Engineer: The target is FabZ, the bacterial 3-hydroxyacyl-[acyl-carrier-protein] dehydratase of fatty acid synthesis. The binder is a minibinder of 68 residues.

Target sequence: MSESEVNIDNNPMQPGYDIKSIMERIPHRYPFLLVDRVIEWRLNDKLIAIKNVSMNEPFFEGHFPRNPVMPGVLIMEALAQASALLWVQESNPDALFYFAGMENVRFKRPVVPGDQLILETKLKRVIRGFAKFEVKAMVGTEVAAEAELMCAYRT

Starting binder: GSEIAREIERLVEKIRRILREKYGPDAEDPEEFLRWLARIARRYPKWERLILRILRIAEEHPELLFAQ

Computed backbone of the complex, before any changes:
């Protein structure tokens, strides 16, 4: 029985959804690669990814030594990286994806060690090299953060 | 380069002033995170542009530096 065929669907363990595939598509690396796995991807529509938040995250060294809470700016950065994965379909090392702005940012609970962030991004509009995304970070069924992101893509 | 590193230093200081003006003594915790970002930029110079982008977001939205 051959197992060489790759299936690219919503299975988190498939090629295209794992950390190696993520690293081929975006340039982010330690300590700023904030997406662990893609779990759902509908081309030009939406992507759902995860970030496991452990006590060993390097940003907890500074935020805060006796009260580890994921910085809101890094939650937004994680959502921007998920948006890059949704929008940038090809491995292109010369392509640049930039976070250009955000609106309607809301935080509804802290994100702490032991949480798994579900990073949901929906492509809303594309305008000449800019894209608007509706984004949401969830822990279980609870919304932790939501926003509208504007991102730019350059080649 | 050293130009991006200098800009990071200027922006960190500017954001510290914004935090002190807006939040007073509560600014100590987010200042610790700014120091961490500066340390990481020195440790991993290839991330200077990303760190600068994060700092510009924080300049516009300083509430993002707090526990949410």
């Amino acid at each position: 029985m051959s197992e060489s065929e790759v299936n690219i669907d919503n299975n988190p363990m498939q090629p295209g959804y794992d950390i190696k595939s993520i690293m081929e598509r975006i340039p982010h690396r330690y300590p700023f690669l904030l997406v662990d796995r893609v779990i759902e991807w509908r081309l030009n529509d939406k992507l759902i990814a995860i970030k496991n938040v452990s006590m060993n995250e390097p940003f907890f060294e500074g935020h805060f030594p006796r009260n580890p809470v994921m910085p809101g700016v890094l939650i937004m950065e994680a959502l921007a990286q998920a948006s890059a994965l949704l929008w940038v379909q090809e491995s292109n090392p010369d392509a640049l994806f930039y976070f250009a702005g955000m609106e309607n940012v809301r935080f509804k609970r802290p994100v702490v060690p032991g949480d798994q962030l579900i990073l949901e991004t929906k492509l809303k509009r594309v305008i000449r090299g800019f894209a608007k995304f509706e984004v949401k970070a969830m822990v279980g069924t609870e919304v932790a953060a939501e926003a509208e992101l504007m991102c730019a893509y350059r080649t | 380069g050293s130009e991006i590193a200098r800009e990071i230093e200027r922006l960190v200081e500017k954001i510290r002033r914004i935090l002190r003006e807006k939040y007073g003594p509560d600014a100590e915790d987010p200042e610790e995170f700014l120091r961490w970002l500066a340390r990481i930029a020195r440790r991993y110079p290839k991330w200077e542009r990303l760190i600068l982008r994060i700092l510009r977001i924080a300049e516009e939205h300083p509430e993002l530096l707090f526990a949410q």

Where does the binder sit?

Analyst: On the target, the site combines a loop from Pro27 to Phe32, helix residues around Pro58 to Gly62 and Gly72 to Glu77, the loop between those helices, strand residues Tyr98, Phe99 and Met102, and a loop from Val105 to Pro110. It is largely greasy, with charge at Glu61, Glu77 and several basic residues. The binder covers it mainly with helices 2 and 3, plus the short helix 4. Nothing here is measured in a lab: the structures, and every call of better or worse, rest on how a structure prediction model scores the interface.

Engineer: The first variant is W36M, in binder helix 2. What does Trp36 do?

Analyst: It lies against target Phe32, Pro58, Phe59, Glu61 and Gly62, and its side chain hydrogen-bonds to Glu61 and the backbone of Pro58. With Met, predicted binding is reduced, so the starting design remains the current lead. Met36 keeps only Pro58 and Phe59, probably because it is smaller than Trp and not aromatic.

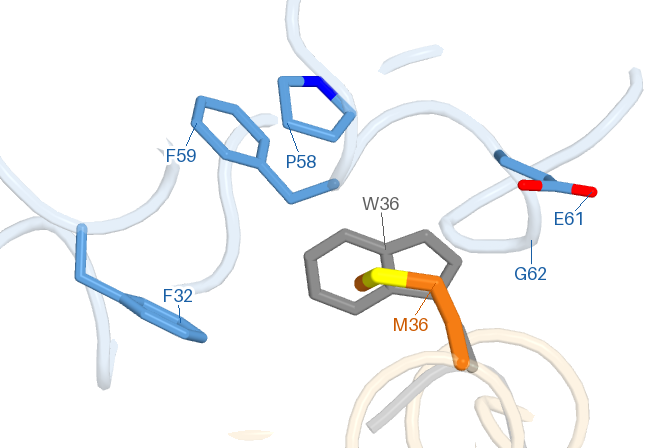
W36M, with the old side chain in gray, the new one in orange and target residues Phe32, Pro58, Phe59, Glu61 and Gly62 in blue. Throughout, dashed lines are the polar contacts of just the one model drawn; the text goes by what most predictions agree on, which may be fewer bonds.

Engineer: Next is L37A, one residue along.

Analyst: Leu37 rests on target Phe32. The substitution leaves predicted binding reduced, and the lead stays. Ala37 has no steady contact with the target; its side chain is likely too small to reach Phe32.

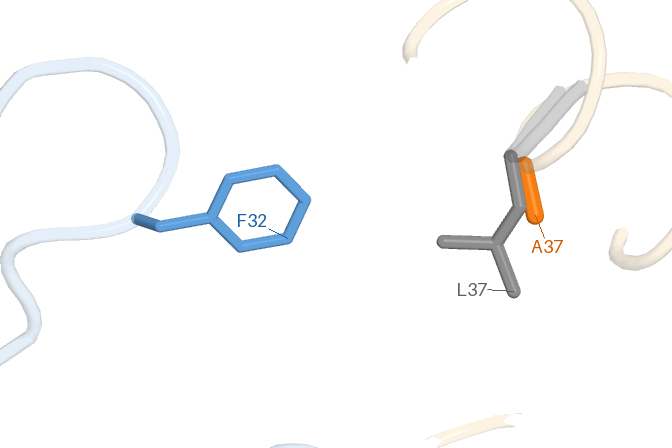
L37A beside target Phe32.

Engineer: Now I54L, in binder helix 3.

Analyst: Ile54 touches target Phe32 and Val73. Here predicted binding is improved, and the I54L design becomes the current lead. Leu54 stays on Val73, gives up Phe32 and reaches Glu77, while binder Glu28 gains a hydrogen bond to Asn67. Ile and Leu match in size and polarity, so side-chain shape may be what matters.

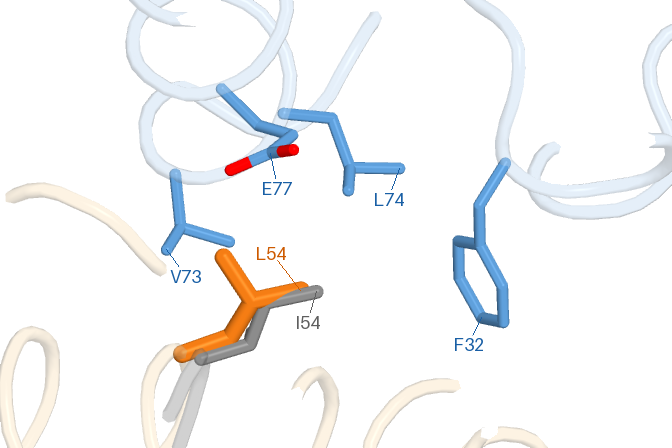
I54L with target residues Phe32, Val73, Leu74 and Glu77.

Engineer: The next variant combines P30Y, E32R, A67V and Q68L.

Analyst: In the lead, Pro30 sits on target Phe64, Glu32 on Gly62, Ala67 on Val69 and Gln68 on Phe107. Together, the four substitutions leave predicted binding strongly reduced, and the lead is kept. Tyr30 only grazes Phe64, Arg32 shifts to His63, Val67 holds Val69, and Leu68 spreads over Phe107, Lys108, Arg109 and Pro110. Glu28 loses its contacts with Phe64 and Asn67. More contact at position 68 does not rescue the design, and no single change can be blamed.

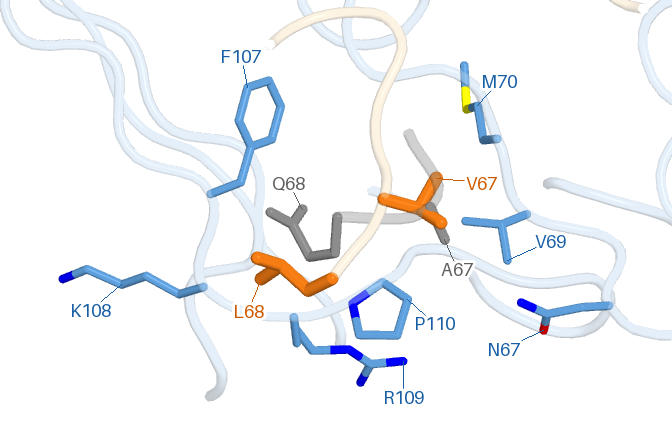
A67V and Q68L near target residues Asn67, Val69, Met70, Phe107, Lys108, Arg109 and Pro110.

Engineer: What about D29E, A38L, K46R and L54I together? The last restores the starting residue.

Analyst: Asp29 just reaches target Phe64, Ala38 and Lys46 have no steady contact, and Leu54 meets Val73 and Glu77. Predicted binding is reduced, so Leu54 and the rest of the lead remain. Glu29 settles on Phe64, Arg46 lands on the target's Arg29, and Ile54 returns to Phe32 and Val73. The return to Ile may contribute, since Leu does better when tested alone, but the other changes are not separated from it.

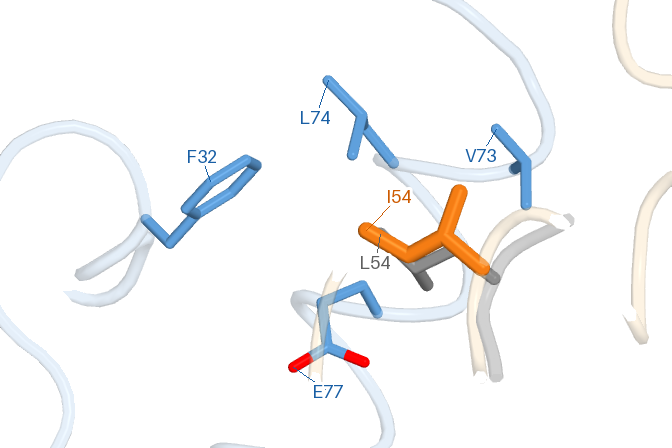
L54I with target residues Phe32, Val73, Leu74 and Glu77.

Engineer: Another group: P30L, F33V, L54F and L65V.

Analyst: Pro30 lies on target Phe64; Phe33 is surrounded by Phe59, His63, Pro71, Val73 and Leu74; Leu54 touches Val73 and Glu77; and the backbone of Leu65 hydrogen-bonds to His63. Predicted binding is strongly reduced, and the lead stands. The model gives no reliable placement for the four new side chains, so there are no new contacts to interpret and no way to single one out.

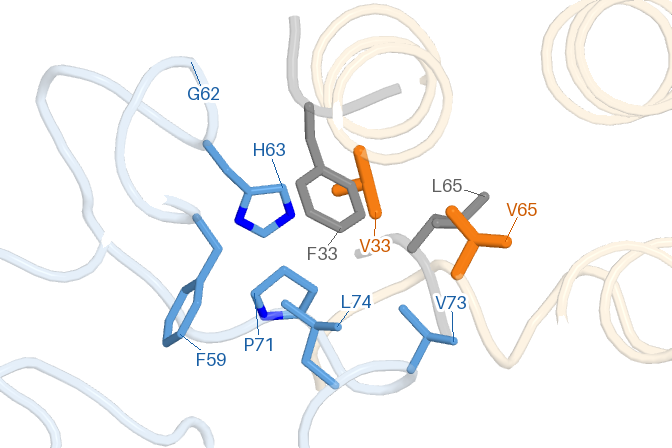
F33V and L65V near target residues Phe59, Gly62, His63, Pro71, Val73 and Leu74.

Engineer: Then I51Y alone, in helix 3.

Analyst: Ile51 sits against target Phe32. The result is a large drop: predicted binding is strongly reduced, and Ile51 stays. Tyr51 still touches Phe32, but Trp36 no longer does, and Glu28 loses its hydrogen bond to Asn67. The bulkier, more polar Tyr may disturb its surroundings.

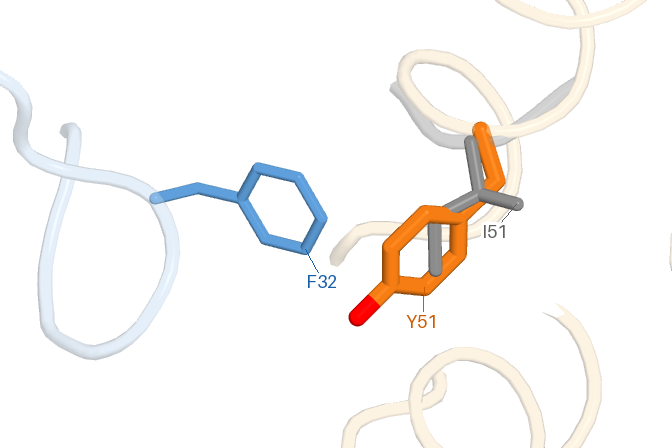
I51Y beside target Phe32.

Engineer: The next variant carries A5E, L19G, E28A and I40M.

Analyst: Ala5 and Leu19, both in helix 1, have no steady target contact. Glu28 lies on target Phe64 and hydrogen-bonds to Asn67, and Ile40 rests on Phe32. Predicted binding is improved, and all four substitutions enter the current lead. Glu5 and Gly19 remain off the target, Ala28 keeps Phe64 without the hydrogen bond, and Met40 touches Pro31 as well as Phe32. Met's longer side chain may help it reach Pro31, but the gain belongs to the group.

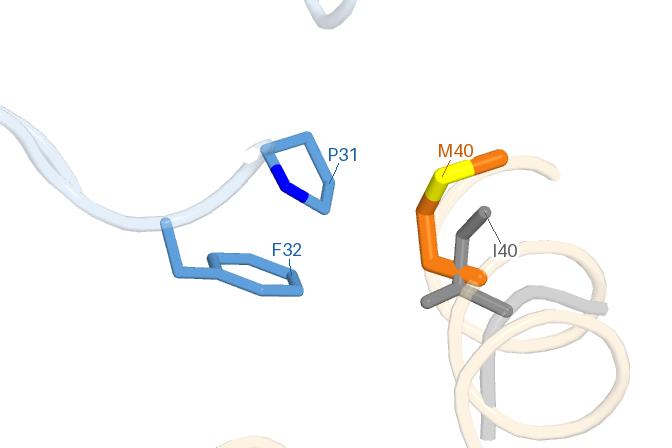
I40M with target residues Pro31 and Phe32.

Engineer: L65N, in helix 4?

Analyst: Leu65 makes a hydrogen bond to target His63 through its backbone. With Asn, predicted binding is reduced, and Leu65 is retained. Asn65 only skims His63; elsewhere, Phe33 leaves Val73 and Trp47 loses a hydrogen bond to the backbone of Tyr30. A polar side chain probably suits this greasy neighborhood less well.

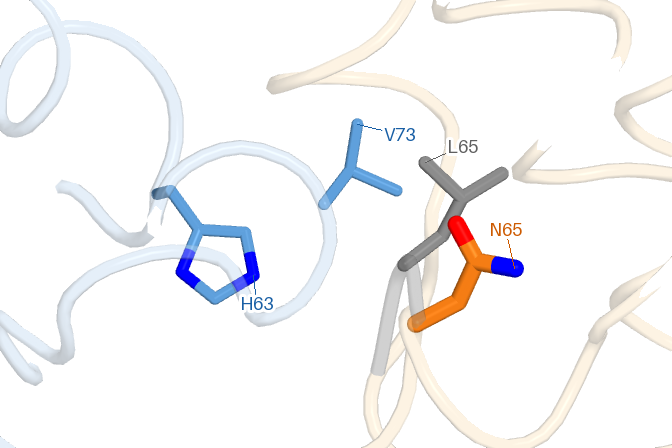
L65N with target residues His63 and Val73.

Engineer: Now W36F, Y44Q, R49K and L64I at once.

Analyst: Trp36 covers target Phe32, Pro58, Phe59 and Glu61 and hydrogen-bonds to the backbone of Pro58. Tyr44 lies on Tyr30 and Pro31, Arg49 grazes Leu96, and Leu64 pairs by backbone with Gly72 and Val73 while touching Gly72, Val73, Met102 and Phe107. Predicted binding is reduced, and the lead is unchanged. Phe36 loses Glu61 and the hydrogen bond, Gln44 and Lys49 have no steady contact, and Ile64 keeps all but its packing against Gly72. Less contact at positions 36 and 44 may matter, though the group hides each share.

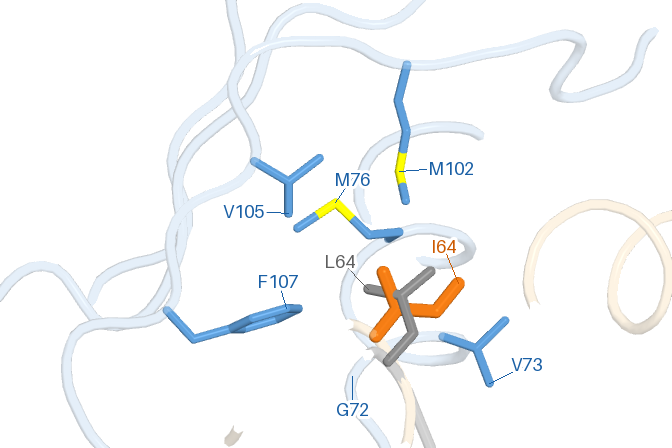
L64I with target residues Gly72, Val73, Met76, Met102, Val105 and Phe107.

Engineer: L54M returns to helix 3.

Analyst: Leu54 touches target Val73 and Glu77. Predicted binding is essentially unchanged, so Leu54 stays. Met54 adds Phe32 and Leu74 to those two, while Trp36 moves off Glu61 and Tyr44 off Tyr30. The gains and losses may offset each other.

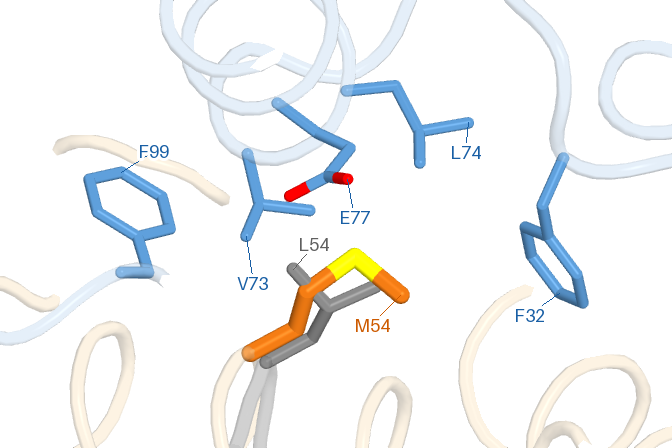
L54M with target residues Phe32, Val73, Leu74, Glu77 and Phe99.

Engineer: And I57L, one turn further along?

Analyst: Ile57 lies on target Phe99. Again, predicted binding is about unchanged, and Ile57 remains. Leu57 meets both Phe99 and Met102, a modest difference that fits two greasy side chains of equal size.

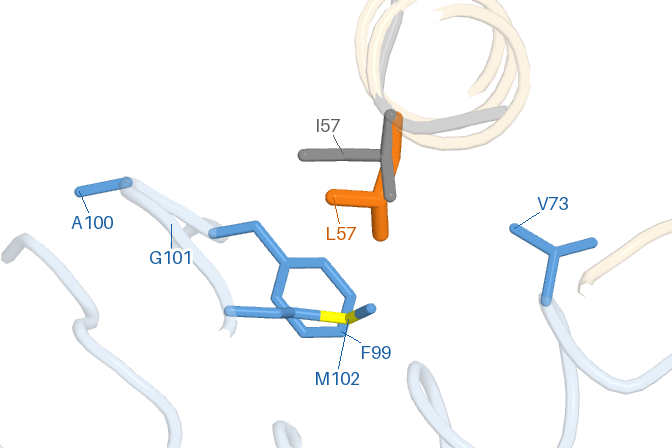
I57L with target residues Val73, Phe99, Ala100, Gly101 and Met102.

Engineer: Next, F33W, R39Q, L54I and L65I together.

Analyst: Phe33 touches target His63, Pro71, Val73 and Leu74 and pairs by backbone with Gly62. Arg39 forms a salt bridge with Glu61, Leu54 meets Val73 and Glu77, and Leu65 hydrogen-bonds to His63 by its backbone. Predicted binding is reduced, and the lead holds. Trp33 gains Phe59 and Gly62, but Gln39 has no steady contact, Ile54 keeps only Val73, and Ile65 just reaches Val73. Uncharged Gln cannot replace the salt bridge, a plausible part of a shared loss.

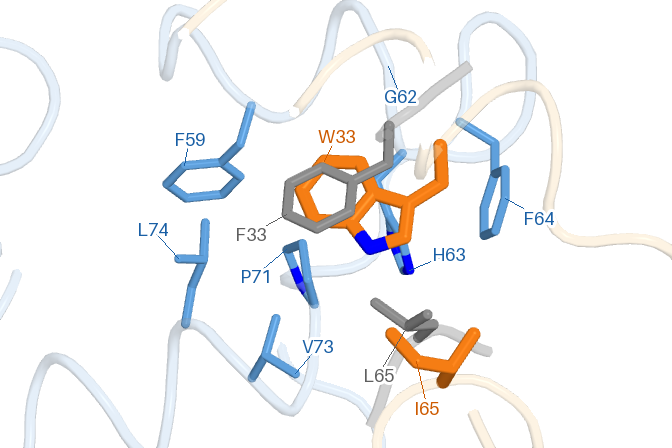
F33W and L65I near target residues Phe59, Gly62, His63, Phe64, Pro71, Val73 and Leu74.

Engineer: Position 57 again, this time I57A.

Analyst: Ile57 sits on target Phe99. Predicted binding is improved, and Ala57 joins the current lead. It still touches Phe99, while Phe33 gains Phe59 and Trp36 gains Pro31. A smaller side chain may fit better here, which is compatible with Leu, as large as Ile, making no difference.

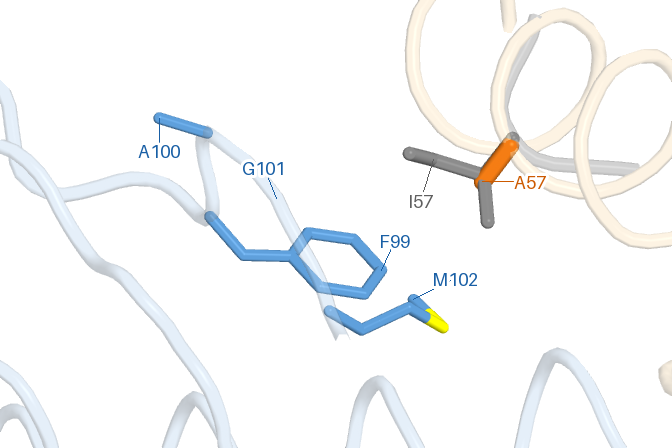
I57A with target residues Phe99, Ala100, Gly101 and Met102.

Engineer: What of G19I, D29E, W36F and H61Y?

Analyst: Gly19 is off the target and Asp29 grazes Phe64. Trp36 covers Pro31, Phe32, Pro58 and Phe59, and binder His61 lies on Met102 and hydrogen-bonds to its backbone. Predicted binding is reduced, and the lead stays. Ile19 remains off the target, Glu29 lightly meets Phe64, Pro65 and Asn67, Phe36 keeps only Pro58 and Phe59, and Tyr61 keeps Met102 without the hydrogen bond. The smaller Phe36 may contribute, but four changes are mixed.

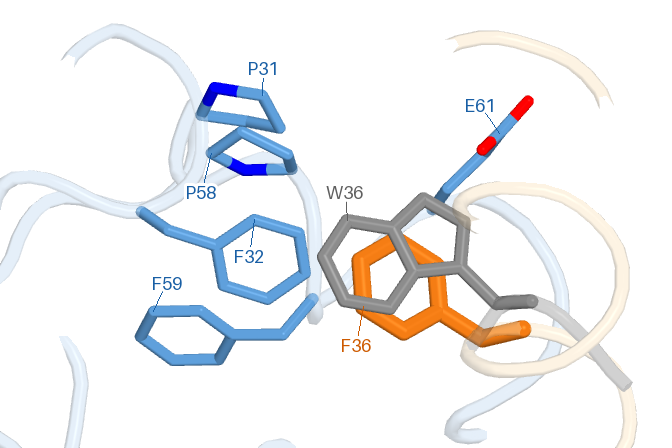
W36F with target residues Pro31, Phe32, Pro58, Phe59 and Glu61.

Engineer: And D29N, E32D, L50I and E63Y?

Analyst: Asp29 grazes target Phe64, Glu32 sits on Gly62, Leu50 on Phe32, and Glu63 skims Val105 and Phe107. Predicted binding is strongly reduced, so the lead is kept. Asn29 brushes Gly62 and Phe64, Asp32 holds Gly62, and Tyr63 rests firmly on Val105 and Phe107, but Ile50 loses Phe32 for slight touches on His28 and Glu77. That lost contact may matter, though the group does not isolate it.

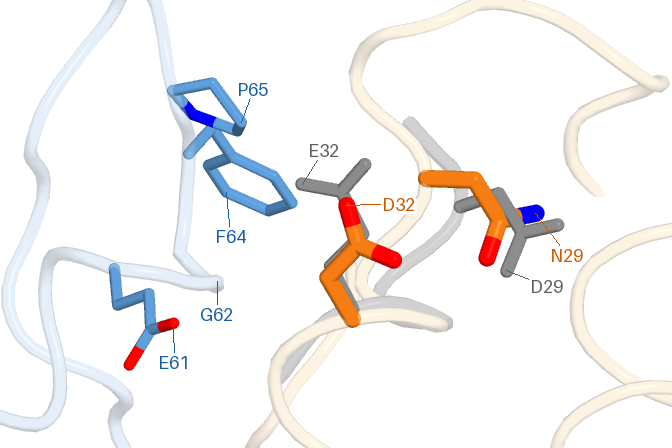
E32D and D29N near target residues Glu61, Gly62, Phe64 and Pro65.

Engineer: Which design stands at the end?

Analyst: The lead set by I57A is the best overall. It carries A5E, L19G, E28A, I40M, I54L and I57A, and its predicted binding is greatly improved over the start.

Final binder: GSEIEREIERLVEKIRRIGREKYGPDAADPEEFLRWLARMARRYPKWERLILRLLRAAEEHPELLFAQ

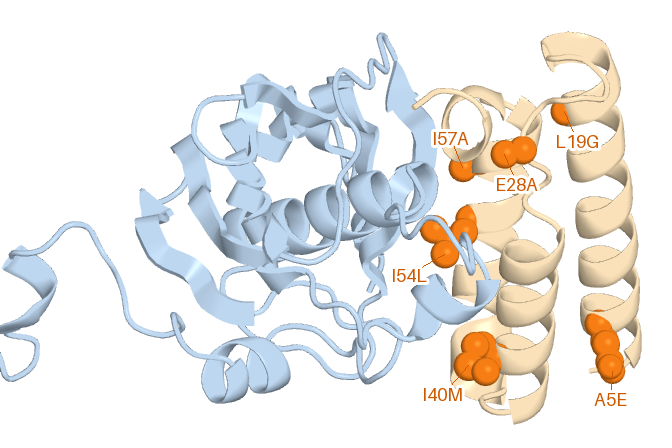
The whole final complex, with the target in pale blue, the binder in pale orange and the side chains that differ from the start as orange spheres.

Engineer: What does this target want from a binder?

Analyst: The predictions favor a greasy face on helices 2 and 3, built around target Phe32. Position 36 wants a large aromatic: Trp outdoes Met alone, and both groups containing Phe do worse. Position 37 needs Leu's bulk, and 51 favors Ile over Tyr. At 54, Leu beats Ile and Met matches it. Position 57, against Phe99, favors small Ala, with Ile and Leu about equal behind it.

At 65, Leu is favored over polar Asn; Val and Ile appear only in groups that do worse. Phe33, Arg39 facing Glu61, and Leu50 look worth keeping, but their evidence is also from groups. Met40 and Ala28 arrive in a group that improves, so their own shares are unknown.

What to avoid is trimming the side chains at 36 and 37, putting Tyr at 51 or a polar residue at 65, and assuming that more contact means better binding: Leu68 and Tyr63 both gain contact in designs predicted to be much worse.